# A minibinder on the loops of a CHRD domain

The binder covered a surface made mostly of loops, where aromatic and aliphatic side chains lay among acidic ones. The target was a CHRD domain-containing protein from Cytophagales, possibly a single domain of it.

Target sequence: MKKLAVFFLLTIFAASCQKEEESVYTNKELSYNLYKSSDFDYTGKVTVRELTSGGLELRIEMVGEKGGSDYYFPAHLHFGAYDSPDSPTAFLLNPINIKDLTSVTQLGALSDGRVLDFESFKKLNGHIKVHLADSGPEYQIILTAGNIGSNNNDPQAFDPSKITLCSPYY

Starting minibinder, 75 residues: DDDDEDDVAGLSPATRRFLRSLFRGAQERGPVRGIATVLFVMLRFGIPSAQTRRLLRRYFPDDEDEIDRNVAASQ

Computed backbone of the complex, before any changes:
């Protein structure tokens, strides 16, 4: 009886921490799919939530095999659609921990100087790519990708053979 | 289930399916890129080097020199 009560109190404290997260968000949310982009079986979802402080939080949740080591998949927000030949990096998102396949980023100013709010994010000409590595040949392996903002995110519109690769070897 | 990827011990059926996909995709890329990518992934997923080498020899039976080069470079 007393041991069960202590266990329940610890559980209640964990739930209280989650309640604090809810208080920092408005009711505004966007969701975008990330599609399989390589032979590796990774897909995912990007959730954009408006903060009561006025900023935006981007949560990436991948689906696929979790790793066992201390490693992170790089994640980038780019201008342009996923198949656009001119797709400069707009923002470096927090990389995705391979142990839980999740990252959370508070979005800052983009590389062109813009600071987005929820309505301007809806209109952003952009996409997200998640890479296998941050340099070398493995940088060119895109694990999962998807259009965001005003660009088409329908699953039938996504063709992984058309993903534009950052500049490799010519 | 009945997978014979040399029984990568302690791995779930989903992990074994992932590894099959990884190795088949690596074969399609050819030995130079395929072996390097497999080693990159297997090390980050914590698969022991000896196990990884055995699987690489199975999927790339004619490429032992390339396997050995990549294994040496990863240490």
């Amino acid at each position: 009886m007393k041991k069960l009560a202590v266990f329940f109190l610890l559980t209640i404290f964990a739930a209280s921490c989650q309640k604090e997260e809810e208080s920092v968000y408005t009711n505004k949310e966007l969701s975008y799919n990330l599609y399989k982009s390589s032979d590796f079986d990774y897909t995912g979802k990007v959730t954009v939530r408006e903060l009561t402080s006025g900023g935006l939080e981007l949560r990436i949740e991948m689906v696929g095999e979790k790793g066992g080591s201390d490693y992170y998949f790089p994640a980038h927000l780019h201008f342009g659609a996923y198949d656009s030949p001119d797709s400069p990096t707009a923002f470096l998102l927090n990389p995705i921990n391979i142990k839980d396949l999740t990252s959370v980023t508070q979005l800052g100013a983009l590389s062109d100087g813009r600071v987005l709010d929820f309505e301007s994010f809806k209109k952003l000409n952009g996409h997200i790519k998640v890479h296998l590595a941050d340099s070398g040949p493995e940088y060119q392996i895109i694990l999962t990708a998807g259009n965001i903002g005003s660009n088409n995110n329908d699953p039938q519109a996504f063709d992984p053979s058309k993903i534009t690769l950052c500049s490799p070897y010519y | 289930d009945d997978d014979d990827e040399d029984d990568v011990a302690g791995l779930s059926p989903a992990t074994r399916r992932f590894l099959r996909s990884l190795f088949r995709g690596a074969q399609e890329r050819g030995p130079v890129r395929g072996i390097a990518t497999v080693l990159f992934v297997m090390l980050r997923f914590g698969i022991p080097s000896a196990q990884t080498r055995r699987l690489l020899r199975r999927y790339f039976p004619d490429d032992e020199d390339e396997i050995d080069r990549n294994v040496a470079a990863s240490q």

Every structure and outcome here reflects how a predictive model saw the interface, and none was measured at the bench. Each candidate carried one edit to the current lead, initially the starting design, and was compared with it.

## Helix 2 at the aromatic patch

Arginine in place of Phe18, on the binder's helix 2, was predicted to bind worse. The phenylalanine had rested against target Phe40, Tyr42 and Glu65, whereas the candidate could not be placed reliably. A charged group probably substituted poorly for a ring among aromatic neighbors.

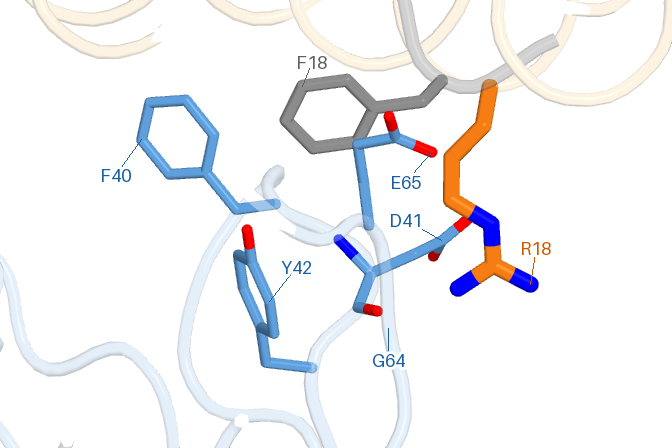
Arginine (orange) in place of Phe18 (gray), laid onto the earlier pose, with target Phe40, Tyr42 and Glu65 in blue. In every panel, a dashed line is a polar contact in that particular model; the text follows the consensus of the predictions, so the two can differ.

Glutamine in place of Phe18 was computed to be unfavorable. This complex was also uncertain. Since glutamine is neutral, loss of the ring seemed a likelier common cause than charge.

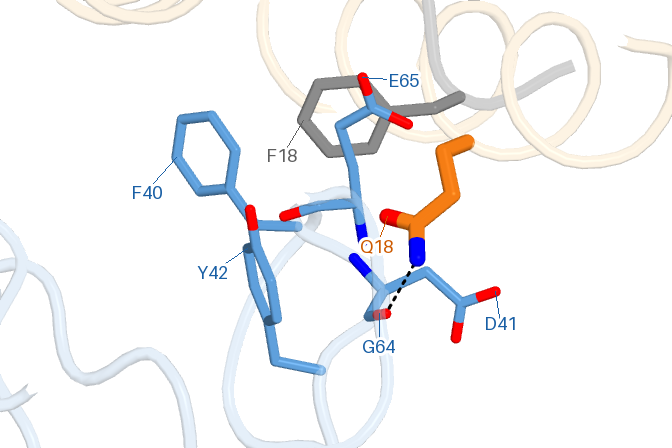
Glutamine in place of Phe18, with target Phe40, Tyr42 and Glu65.

Glutamate in place of Phe18 made a poorer predicted binder, again without a dependable pose. Besides losing the aromatic contacts, it may have been repelled by target Glu65. The starting design remained the current lead.

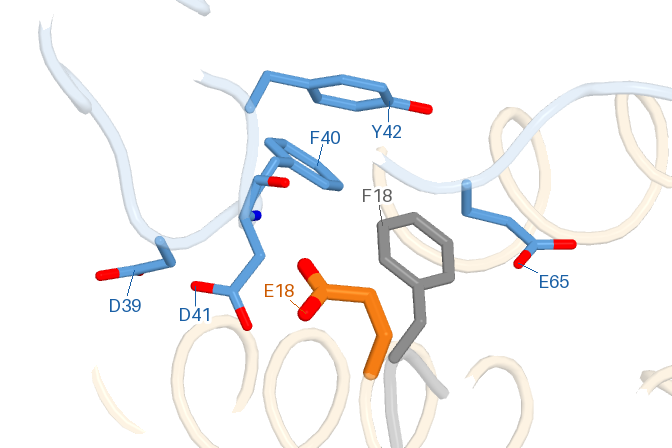
Glutamate in place of Phe18, laid onto the earlier pose, with target Phe40, Tyr42 and Glu65.

## Polar contacts along helix 2

Lysine in place of Glu28 was predicted to improve binding greatly. The glutamate had sat near target Asp39, and lysine turned that pairing of like charges into a salt bridge, the likely source of the gain. Elsewhere, binder Arg33 gained a salt bridge to target Glu138, while binder Ser21 lost its hydrogen bond to the target's Asp39 backbone. This candidate became the current lead.

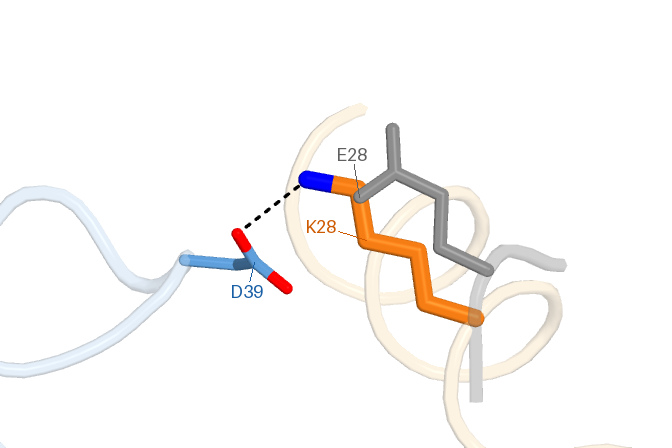
Lysine in place of Glu28, with target Asp39.

With aspartate in place of Thr15, the design was predicted to bind better. Threonine had hydrogen-bonded to target Glu65. Aspartate instead lay against target Gly68 and hydrogen-bonded to the backbone of Gly68 and Ser69 and to the Ser69 side chain. A short carboxylate suits exposed amides and hydroxyls, which may explain the result.

The pose also shifted. Binder Ala14 met target Gly67, binder Arg17 formed a salt bridge with target Glu65, and binder Phe18 left its original partners. The edit was carried forward alongside Lys28.

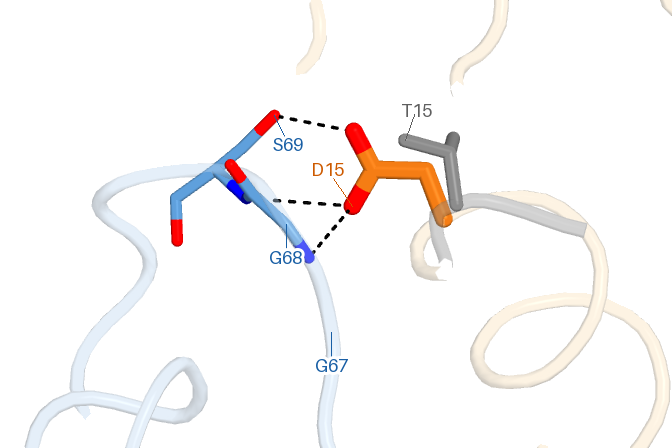
Aspartate in place of Thr15, the old binder laid onto the new pose, with target Gly67, Gly68 and Ser69.

## The face of helix 3

Glutamate in place of Arg44, on helix 3, left predicted binding about the same and was not kept. Both side chains leaned on target Tyr71, but only arginine formed a salt bridge with target Asp134, so that bridge apparently contributed little.

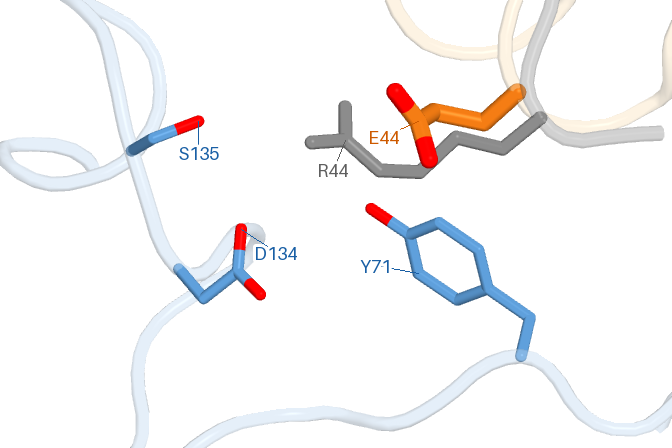
Glutamate in place of Arg44, with target Tyr71 and Asp134.

Histidine in place of Thr37, on the same helix, was computed to be strongly unfavorable. Threonine had nestled among target Phe40, Glu138 and Ile141, and histidine lost Glu138. Binder Arg29 also parted from target Ile141, while binder Arg33 reached target Tyr170. The ring may have been too bulky for this space.

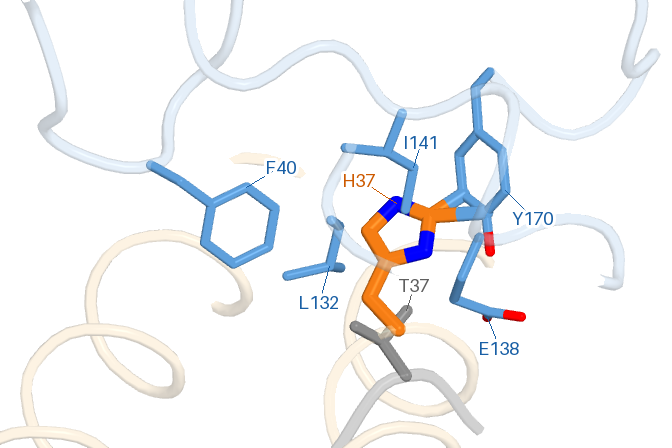
Histidine in place of Thr37, with target Phe40, Glu138, Ile141 and Tyr170.

## The glycine-rich loop and the patch around target Phe40

Aspartate in place of Phe18 gave a far poorer predicted binder. In the shifted pose, the ring had lain against target Lys66, Gly67, Phe73 and Ile98. No trustworthy arrangement emerged with aspartate, which was presumably too small and polar for that partly hydrophobic site.

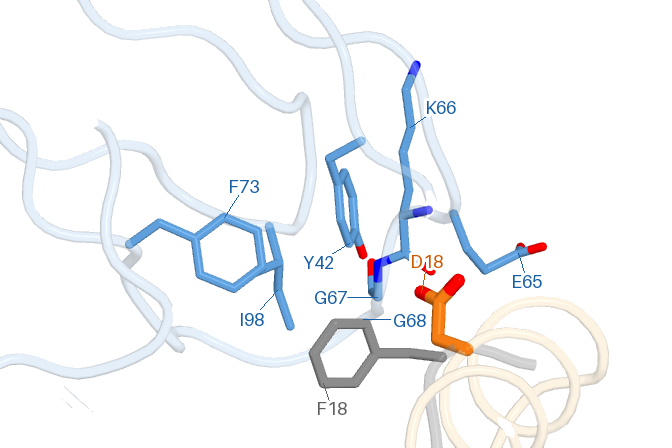
Aspartate in place of Phe18, laid onto the earlier pose, with target Lys66, Gly67, Phe73 and Ile98.

Phenylalanine in place of Arg29, on helix 2, was predicted to impair binding severely. Arginine had touched both target Phe40 and Ile141, while phenylalanine reached only Ile141. Length and flexibility seemed to matter more here than hydrophobicity.

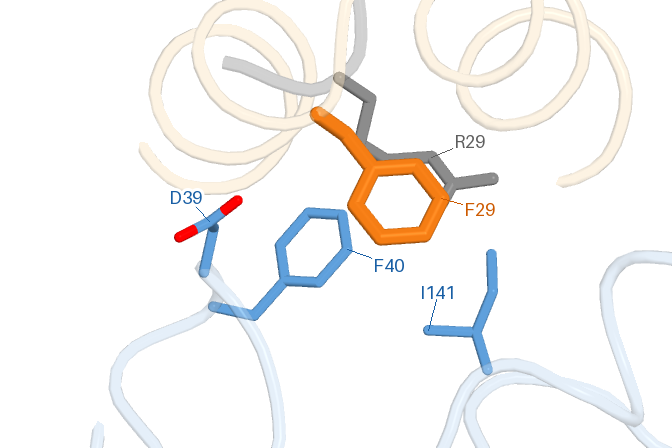
Phenylalanine in place of Arg29, with target Asp39, Phe40 and Ile141.

The candidate with tyrosine in place of Ala14, on helix 2, was predicted to bind worse. Either residue contacted only target Gly67, so the contacts did not explain the decline.

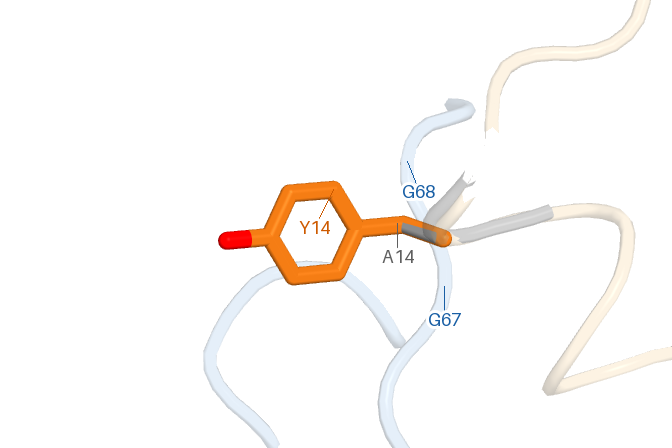
Tyrosine in place of Ala14, with target Gly67 and Gly68.

Lysine in place of Thr37 was computed to be highly unfavorable. Threonine's fit against target Phe40, Glu138 and Ile141 gave way to an uncertain complex. Lysine might have paired with the glutamate but, like histidine, was probably too large.

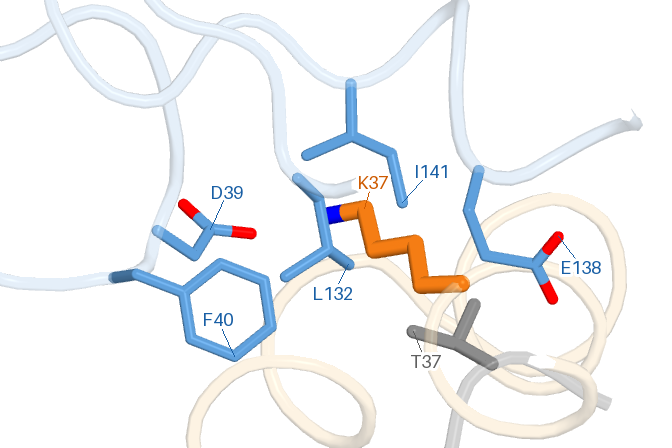
Lysine in place of Thr37, with target Phe40, Glu138 and Ile141.

Leucine in place of Phe18 was predicted to bind much worse. It kept target Lys66 and Gly67 and added Glu65, but lost Phe73 and Ile98. Binder Asp15 also lost its hydrogen bond to the side chain of target Ser69, and binder Thr37 lost touch with target Glu138. Hydrophobicity without the ring's size and shape appeared insufficient, and the current lead stood.

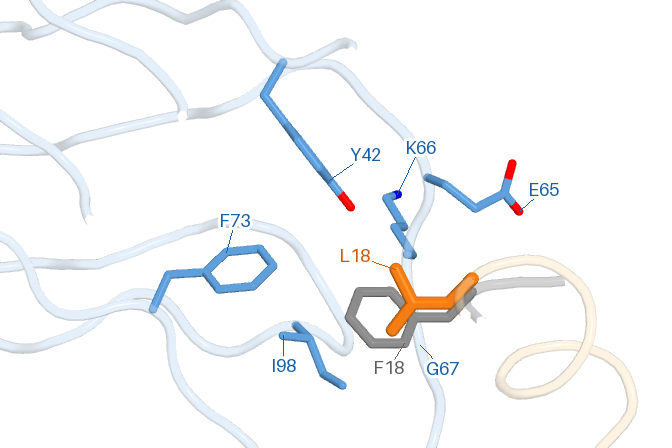
Leucine in place of Phe18, with target Glu65, Lys66, Gly67, Phe73 and Ile98.

## Helix 3 near target Tyr71 and Glu138

Methionine in place of Phe45 produced a better predicted binder. The ring had contacted target Ser69 and Tyr71, whereas methionine touched only Tyr71. A flexible side chain may have settled more easily beside the loop, though no new contact accounted for the gain. Met45 joined Lys28 and Asp15 in the current lead.

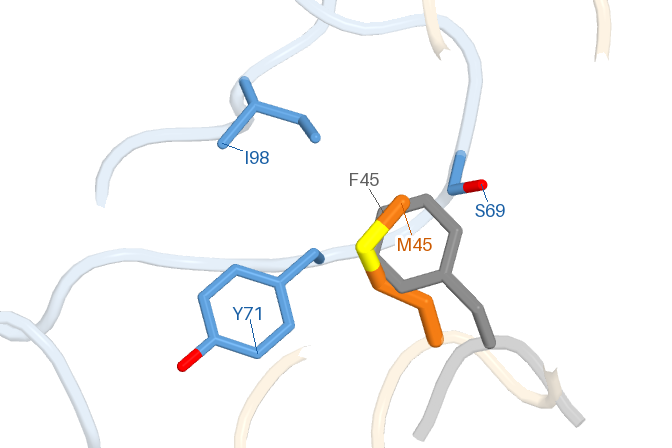
Methionine in place of Phe45, with target Ser69 and Tyr71.

Threonine in place of Ala36 was computed to be roughly neutral and was not retained. Both residues only grazed target Glu138, consistent with a peripheral position.

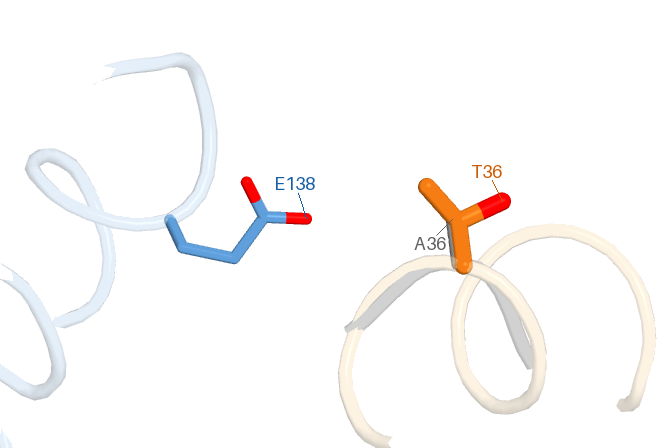
Threonine in place of Ala36, with target Glu138.

With lysine in place of Arg44, predicted binding hardly changed. Lysine preserved the contact with target Tyr71 and the salt bridge to target Asp134, losing a seemingly dispensable hydrogen bond to target Ser135. Arginine stayed.

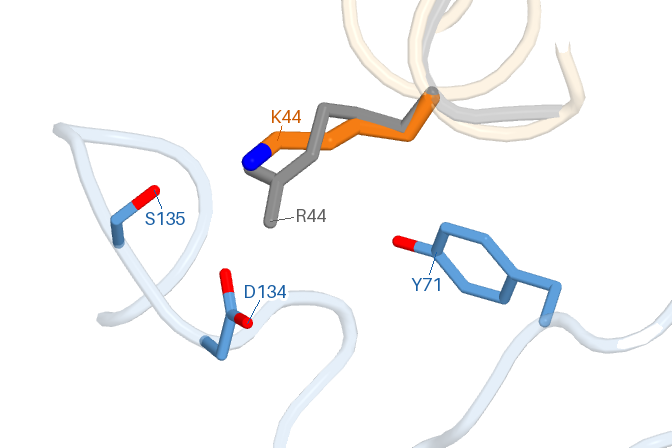
Lysine in place of Arg44, with target Tyr71, Asp134 and Ser135.

## Helix 2 beside target Gly67

Arginine in place of Ala14 was predicted to bind about equally well and was not adopted. Alanine had touched only target Gly67. Arginine also lay along target Lys66 and hydrogen-bonded to the target backbone at Gly67 and Lys99, but repulsion from Lys66 may have cancelled those gains.

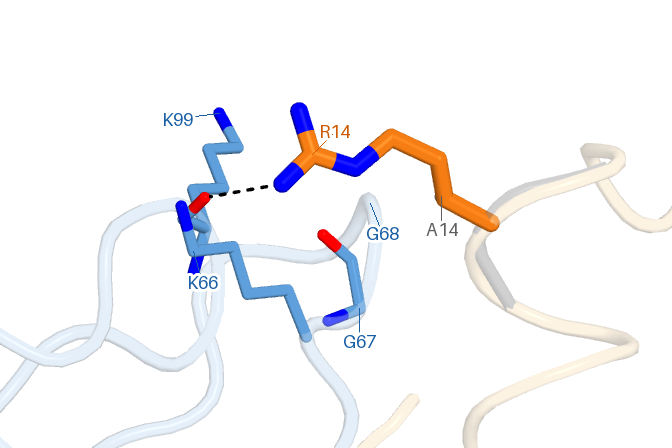
Arginine in place of Ala14, with target Lys66, Gly67 and Lys99.

## The whole interface

The best design combined Asp15, Lys28 and Met45. It was predicted to bind far better than the start, with a confidently modelled interface.

Final sequence: DDDDEDDVAGLSPADRRFLRSLFRGAQKRGPVRGIATVLFVMLRMGIPSAQTRRLLRRYFPDDEDEIDRNVAASQ

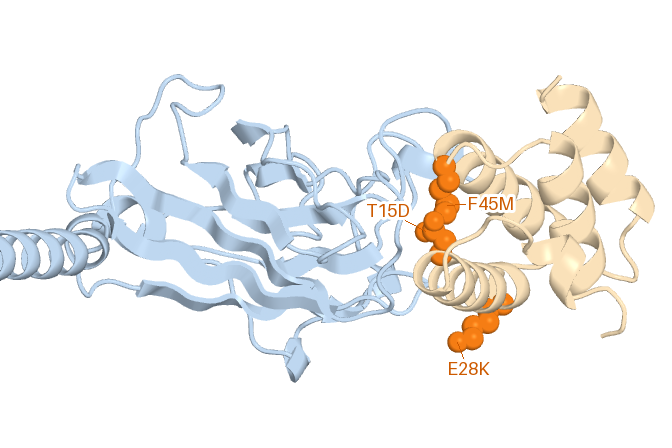
The final complex, with the target pale blue, the binder pale orange and side chains that differ from the start as orange spheres.

On helix 2, the predictions favored phenylalanine at binder position 18, reaching target Phe73 and Ile98, and aspartate at 15, hydrogen-bonding to target Gly68 and Ser69. They preferred lysine to an acid at 28, beside target Asp39, and a long arginine at 29, across target Phe40 and Ile141. On helix 3, they favored a compact threonine at 37 against that same pair, and a flexible methionine at 45 against target Tyr71.

Binder positions 36 and 44 tolerated the edits tried. The predictions argued against polar residues or leucine at 18, larger side chains at 37, and aromatic rings at 14 or 29.